Scientist: What surface does this minibinder cover on its target, a YbjN domain-containing protein from Sphingomonadales?

The target sequence is: MNVRWLLAALAAGVMAPSVAEAATTVTAIRPDGVAEALTNLGYTAELAKDANGDPLINADIGGWQAALMFYECNEKTHDGCQSLQFVANFTPEKKFTAEDAVKFMRNTRFASVSLTQDQSVTMTWDVVTGKGIDLEVFSNAVDMFRSAMDTLGTEVFK

The starting binder, 72 residues long, is: MTDEEADAAARAFLRAHGIEEIFTPKVKKLPDGNFKVFAPYRERGDSRNFSSLLLVDPQGKVKELQKMIPQS

Colleague: It covers a patch made mostly of beta strands, with exposed backbone, polar side chains and a few aromatic rings. The binder's fourth strand makes most of the contact, helped by its second and third. Nothing here is measured: the structures and all effects on binding are computed predictions.

Scientist: Let's call the best design at each point the parent sequence. What does Leu53Gly do? That leucine, on the binder's third strand, rests against the target's Gln65.

Colleague: The predicted effect is strongly negative, and the binder can no longer be placed reliably on the target. Glycine removes the side chain and makes a strand more flexible, so it probably costs both packing and sheet stability.

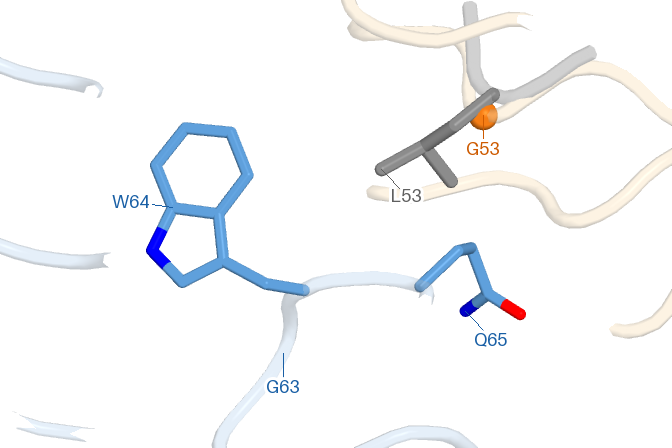
Leu53Gly near the target's Gly63, Trp64 and Gln65, with the old side chain in gray, the new residue in orange and target residues in blue. Throughout, dashed lines are the polar contacts of just the one model drawn; the description keeps to bonds found in a majority of the models.

Scientist: The binder's Gln66 sits among the target's Trp64, Gln65, Asn89 and Phe90, and hydrogen-bonds to the backbone of Gln65. How does Gln66Phe fare?

Colleague: It is heavily disfavored by the calculation, with no dependable bound arrangement. Phenylalanine cannot make that hydrogen bond, and its ring may fit the space poorly.

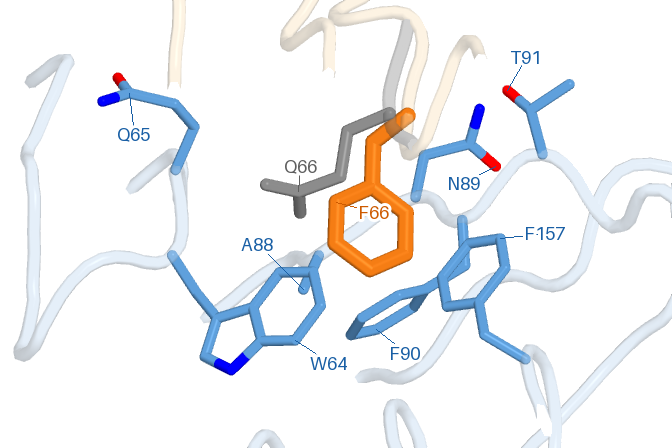
Overlay of Gln66Phe among target residues including Trp64, Gln65, Asn89 and Phe90.

Scientist: What about Phe38Lys, on the second strand, where the ring touches the target's Gln65?

Colleague: The predicted effect is neutral, so the parent sequence stays. Lysine still lies against Gln65, perhaps because its long hydrocarbon stem can stand in for the ring. Elsewhere, the binder's Ser51 gains hydrogen bonds to Gln65, while its Gln71 loses a bond to the target's Asn58.

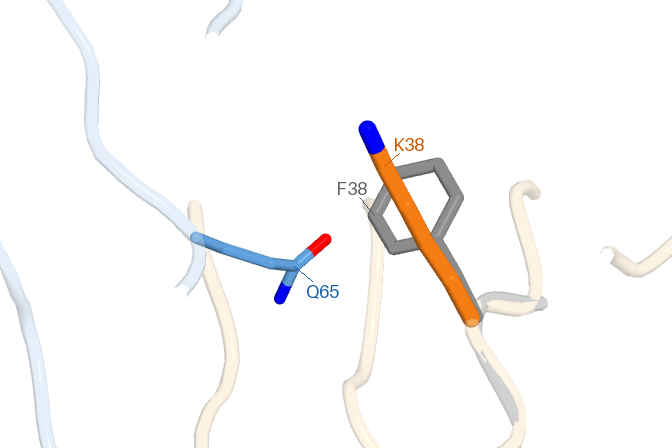
Phe38Lys beside the target's Gln65.

Scientist: And Gln66Met, replacing the glutamine that bonds to the target's Gln65 backbone?

Colleague: It is predicted to impair binding severely, and no trustworthy complex emerges. Methionine is close to glutamine in size and flexibility but lacks the amide, which suggests that filling this space is not enough without the polar group.

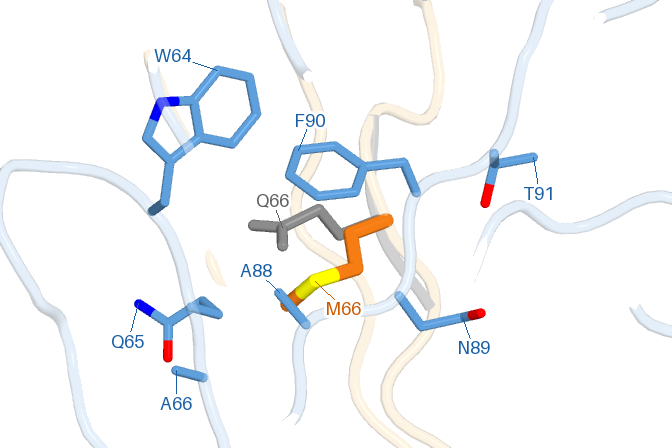
Overlay of Gln66Met among target residues including Trp64, Gln65, Ala66 and Asn89.

Scientist: This round pairs Lys36Phe with Gln66Val. Both old side chains hydrogen-bond to target backbone, Lys36 at Gly63 and Gln66 at Gln65. What happens?

Colleague: The pair underperforms badly in silico, leaving the binder's placement uncertain. Neither new side chain can form those bonds. Losing Gln66 may be sufficient explanation, but the part played by Lys36Phe cannot be separated out.

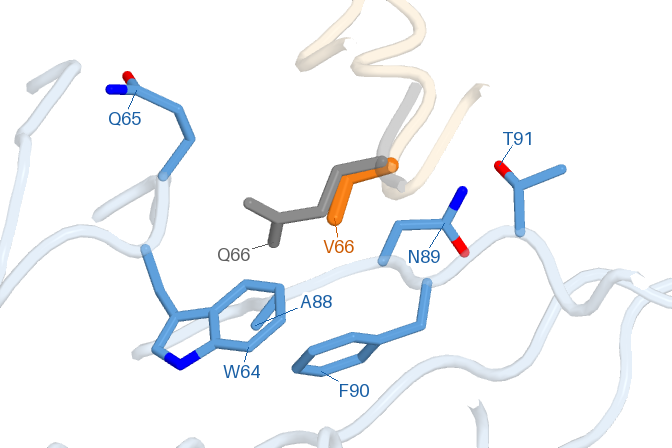
Overlay of Gln66Val near the target's Trp64, Gln65, Asn89 and Phe90.

Scientist: How about Glu64Thr with Gln66Lys? The binder's Glu64 touches and hydrogen-bonds to the target's Thr91, close to where Gln66 meets Asn89 and Phe90.

Colleague: The predicted effect is strongly negative, with no reliable docking. Lysine can donate hydrogen bonds, but it probably brings an unwelcome charge into a snug site suited to a neutral amide. The threonine's own effect is unknown.

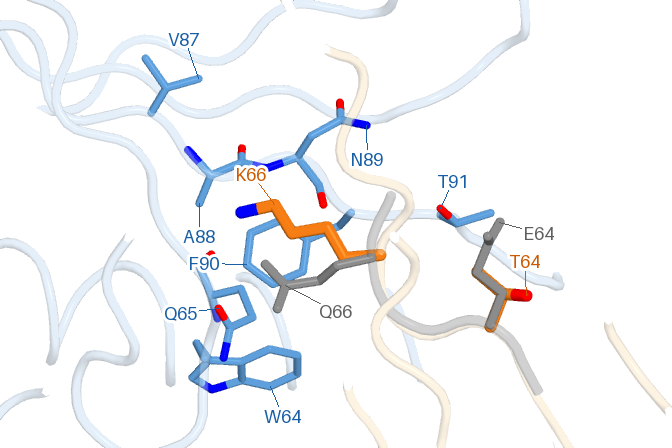
Overlay of Gln66Lys and Glu64Thr near the target's Trp64, Gln65, Asn89 and Thr91.

Scientist: The binder's Pro70, on the fourth strand, has no consistent contact with the target. What does Pro70Ile do?

Colleague: It is predicted to improve binding and joins the parent sequence. Ile70 packs against the target's Asn58. Isoleucine suits a strand and has the backbone NH that proline lacks, so it may help this segment lie along the target. The binder's Phe38 also reaches the target's Asp60 and Gly63, and Ser51 gains a backbone hydrogen bond with Gln65. In exchange, Lys63 loses its salt bridge to the target's Glu93, and Glu64 and Gln71 each give up a hydrogen bond, to Thr91 and Asn58 respectively.

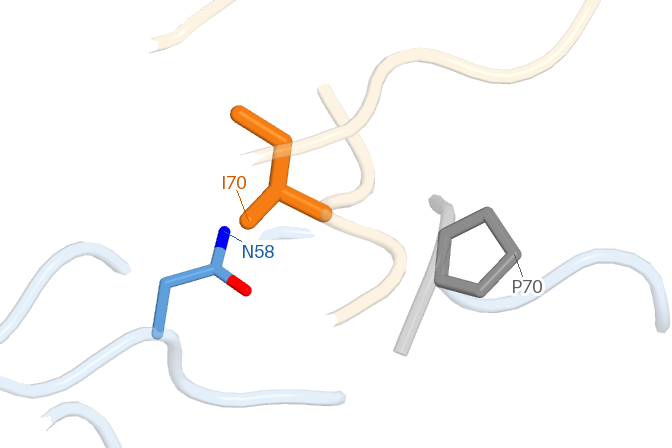
Overlay of Pro70Ile beside the target's Asn58.

Scientist: Next door, the binder's Gln71 now lies against the target's Lys49, Asp50 and Leu56, with a backbone hydrogen bond to Asn58. What about Gln71Gly?

Colleague: It outperforms the parent sequence in silico and is carried forward. Gly71 only grazes the target's Ala48, Lys49, Leu56 and Asn58, but its flexibility may let the chain end settle, since the binder's Ser72 now bonds backbone to backbone with Lys49. The binder's Glu64 regains its bond to Thr91 and Met68 reaches the target's Asn89, although the contacts just gained by Phe38 and Ser51 disappear.

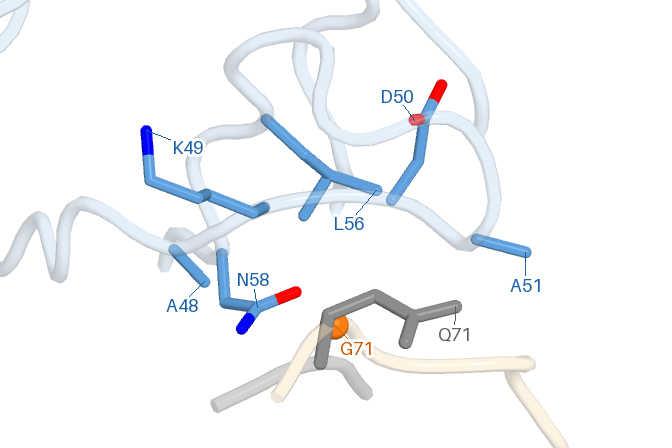
Gln71Gly near the target's Lys49, Asp50, Leu56 and Asn58.

Scientist: Then Asn49Ile with Ser72Tyr? The binder's Asn49 has no lasting target contact, and Ser72 has that backbone bond to the target's Lys49.

Colleague: The combination is favored by the calculation, and both mutations enter the parent sequence. Tyr72 trades the backbone bond for packing against a target loop at Asp50 and Ala51, while Ile49 makes no regular contact. The Phe38 and Ser51 contacts return, and Gln66 loses a bond to the target's Asn89 backbone. A broad ring covering the loop is a plausible reason, but isoleucine could also steady the third strand, so neither gets sole credit.

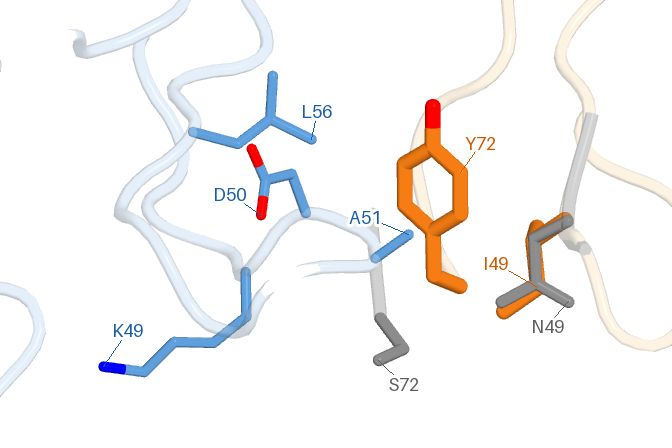
Overlay of Ser72Tyr and Asn49Ile, with the target's Lys49, Asp50, Ala51 and Leu56.

Scientist: The binder's Lys67 makes a backbone hydrogen bond with the target's Asn89. How does Lys67Ser compare?

Colleague: It underperforms in silico and is dropped. The bond persists, so the contacts don't explain the result. Serine may simply support the strand less well.

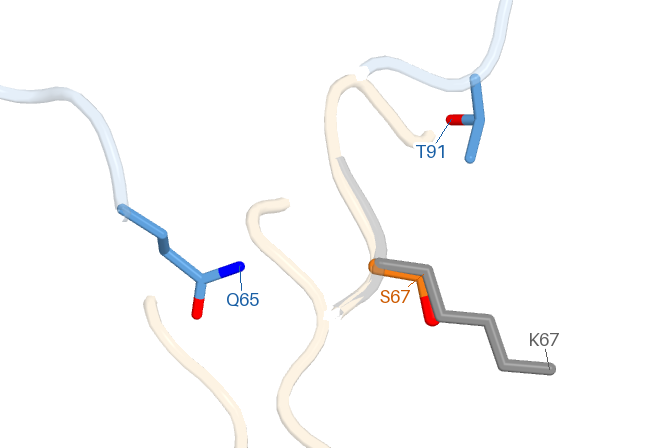
Lys67Ser with the target's Gln65 and Thr91.

Scientist: What about Leu53Tyr, now that the leucine touches both Trp64 and Gln65 on the target?

Colleague: Predicted binding is about the same, and leucine stays. Tyr53 keeps the Trp64 contact but not the one with Gln65. The binder's Lys36 gains a salt bridge to the target's Asp60 as Phe38 leaves Gly63, so gains and losses may cancel.

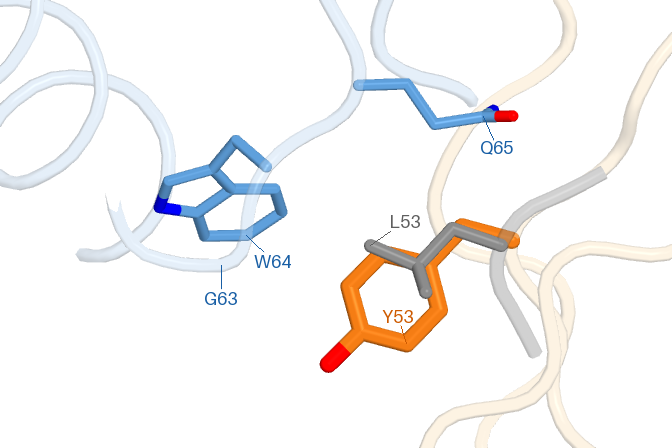
Leu53Tyr beside the target's Gly63, Trp64 and Gln65.

Scientist: And Glu64Asp? The glutamate rests on the target's Thr91 and has a backbone hydrogen bond to it.

Colleague: The calculation favors neither, so Glu64 is retained. Aspartate keeps the backbone bond and swaps the packing for a side-chain hydrogen bond. The binder's Gln66 and Lys67 add backbone bonds to the target's Thr91 and Asn89, while Phe38 loses touch with Gly63. Either acid seems able to serve here.

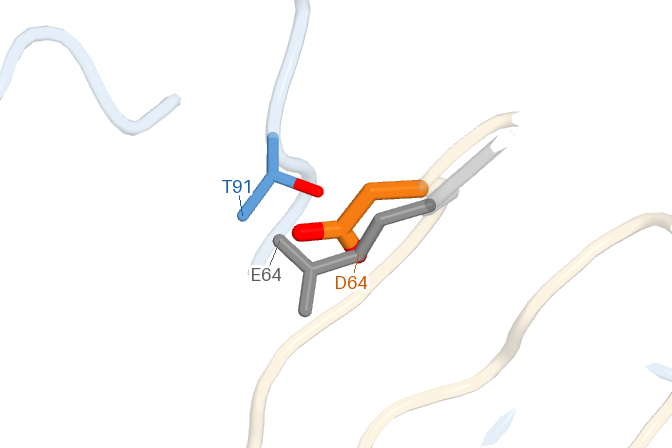
Glu64Asp beside the target's Thr91.

Scientist: Ile70Pro with Tyr72Ser restores two starting residues. Ile70 now has both packing and a backbone hydrogen bond with the target's Asn58, and Tyr72 covers Asp50 and Ala51. What follows?

Colleague: The predicted effect is large and negative. Neither restored residue holds a stable contact, the binder's Phe38 leaves Asp60 and Gly63, and Ser51 loses its backbone bond to Gln65. This end of the chain probably helps seat the wider interface, though the round doesn't apportion the loss between the mutations.

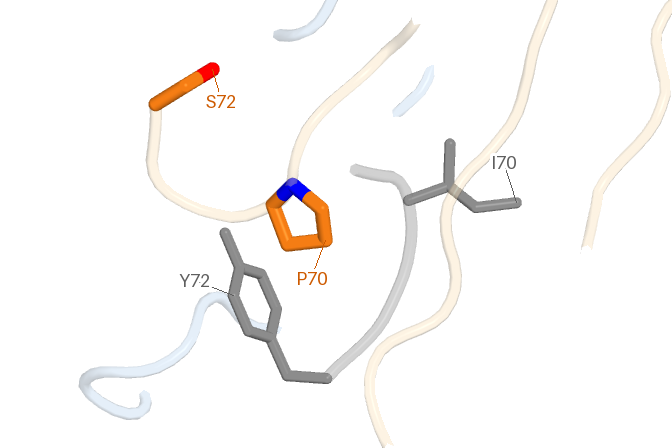
Overlay of Tyr72Ser and Ile70Pro on the binder.

Scientist: What if that isoleucine against the target's Asn58 changes alone, as Ile70Tyr?

Colleague: That is predicted to impair binding. Tyrosine keeps the Asn58 contacts and adds a hydrogen bond to the target's Glu46, and the binder's Gln66 regains its bond to the Asn89 backbone. However, Phe38 and Ser51 lose the same contacts as in the previous round. The larger ring may shift the binder, so that new hydrogen bonds come at a greater cost elsewhere.

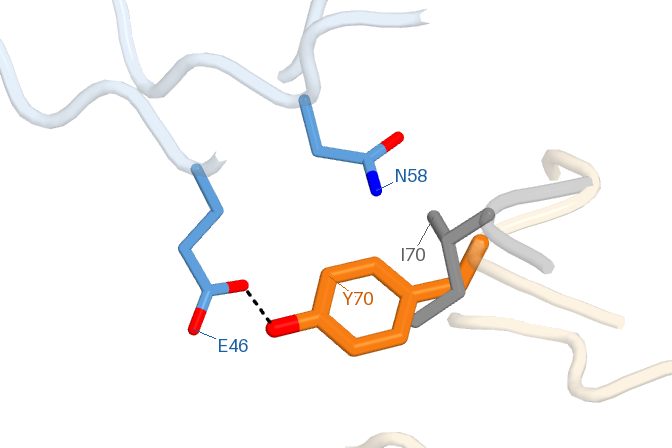
Ile70Tyr with the target's Glu46 and Asn58.

Scientist: How about Leu53Met with Met68Leu? Leu53 touches the target's Trp64 and Gln65, and Met68 spreads across its Gln65, Ala66, Ala67, Ala88 and Asn89.

Colleague: Together they are strongly disfavored by the calculation. Met53 touches only Trp64, and Leu68 no longer reaches Ala67 or Ala88. The binder's Lys26 gains a salt bridge to the target's Glu46, but Phe38 leaves Gly63, Leu65 leaves Trp64, and Glu64 loses its backbone bond to Thr91. Branched leucine may follow this surface less well than slender methionine, although either mutation could be responsible.

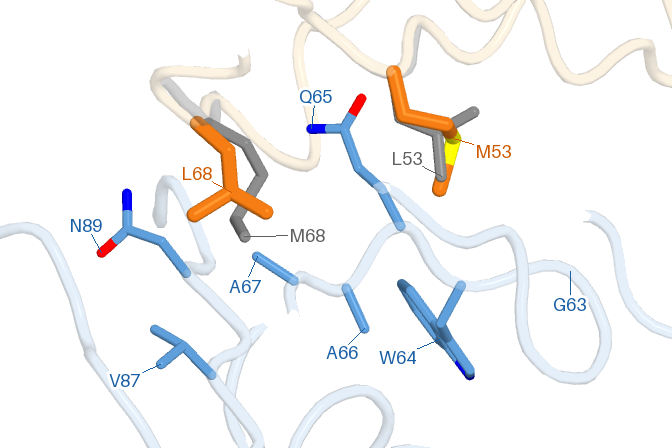
Met68Leu and Leu53Met near the target's Trp64, Gln65, Ala66, Ala67 and Asn89.

Scientist: The binder's Ile69 makes only glancing contact with the target's Asn58. What does Ile69Gly do?

Colleague: It underperforms by a wide margin in silico. Glycine brushes Asn58 too, so the direct contact offers no explanation. The binder's Tyr72 gains a backbone bond with the target's Lys49, but Phe38 leaves Gly63, and Ser51 and Leu53 each lose a contact with Gln65. Isoleucine probably keeps the fourth strand in shape, a job glycine does poorly.

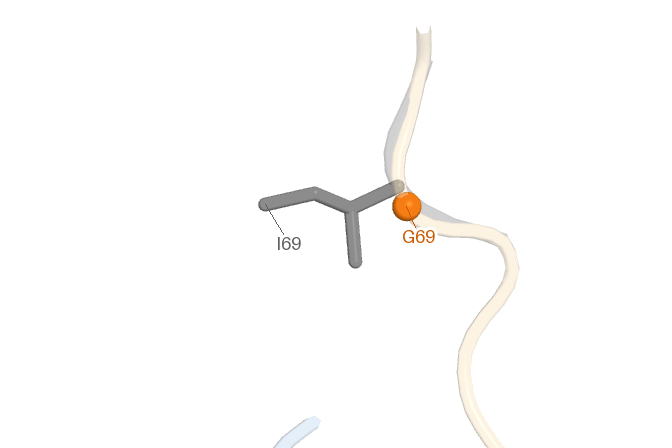
Ile69Gly on the binder.

Scientist: And Gln66Ala with Ile70Phe? Gln66 still bonds to the target's Gln65 backbone beside Trp64 and Phe90, and Ile70 lies on Asn58.

Colleague: The pair is predicted to impair binding greatly, and no convincing bound structure results. Alanine gives up the amide and most of the packing, a likely cause given the other replacements of Gln66. Phenylalanine might contribute as well.

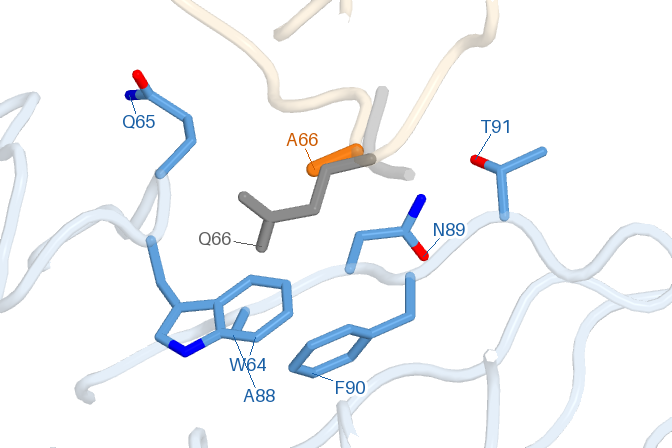
Gln66Ala among target residues including Trp64, Gln65, Asn89 and Phe90.

Scientist: The binder's Ser51 has backbone and side-chain hydrogen bonds with the target's Gln65. How does Ser51Asp fare?

Colleague: Its predicted effect is sharply negative. Aspartate keeps those bonds, yet the binder's Glu64 and Leu65 each lose a backbone bond to the target's Thr91. The added size or charge may nudge the binder out of alignment farther along the interface.

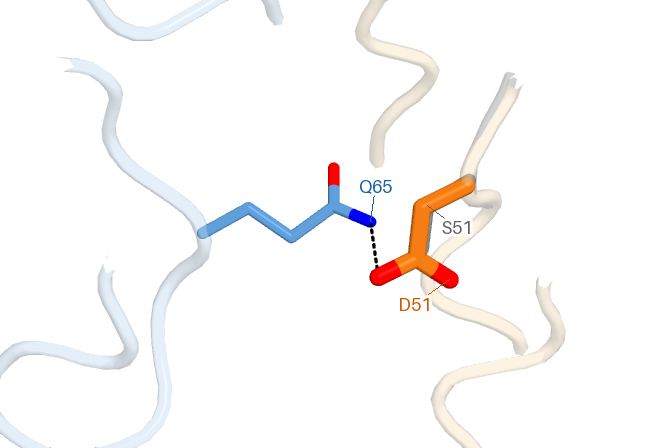
Ser51Asp beside the target's Gln65.

Scientist: What about Lys63Tyr, where the lysine just skims the target's Glu93 and Phe157?

Colleague: It performs about equally in silico and is not adopted. Tyrosine finds no persistent contact, and the lysine apparently has little to lose.

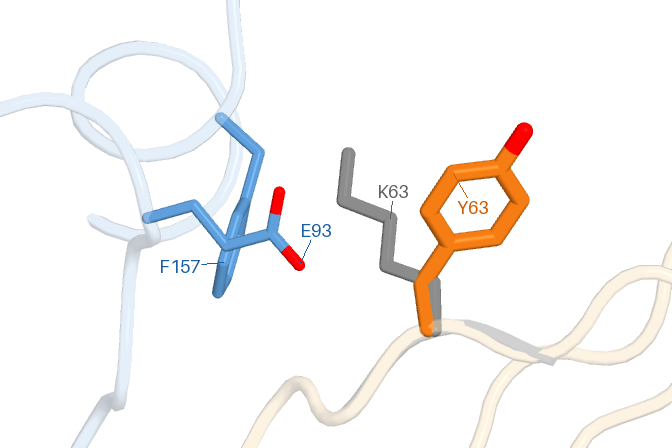
Lys63Tyr with the target's Glu93 and Phe157.

Scientist: Which design is best overall?

Colleague: The one carrying Asn49Ile, Pro70Ile, Gln71Gly and Ser72Tyr. It far outperforms the start in silico, and its interface is predicted with confidence.

Its sequence is: MTDEEADAAARAFLRAHGIEEIFTPKVKKLPDGNFKVFAPYRERGDSRIFSSLLLVDPQGKVKELQKMIIGY

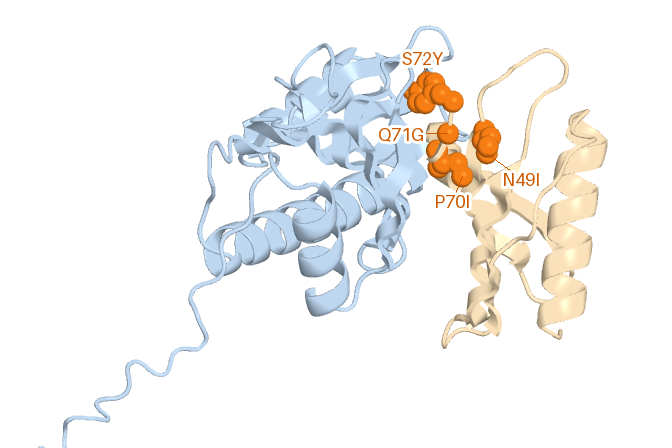
The whole final complex, with the target in pale blue, the binder in pale orange and the side chains that differ from the start as orange spheres.

Scientist: So what does this target want from a binder?

Colleague: The predictions favor a well-formed fourth strand making backbone hydrogen bonds with the target's Thr91, Asn89 and Asn58. At its center they favor glutamine at binder position 66, whose neutral amide reaches the target's Gln65 backbone. Hydrophobic side chains flank it: Leu65 against the target's Trp64 and Phe157, and Met68 across Ala66, Ala67 and Ala88. Toward the binder's end, they favor strand-forming isoleucines at 69 and 70, glycine at 71 and, on evidence from paired mutations, tyrosine at 72 over the target's Asp50 and Ala51.

On the binder's neighboring strands, they favor a small, neutral serine at 51 and a substantial side chain, leucine or tyrosine, at 53. Positions 38, 63 and 64 each tolerate the single mutation tried. The predictions argue against replacing Gln66, or using glycine at 53 or 69, aspartate at 51, serine at 67, proline or tyrosine at 70, or Leu53Met together with Met68Leu.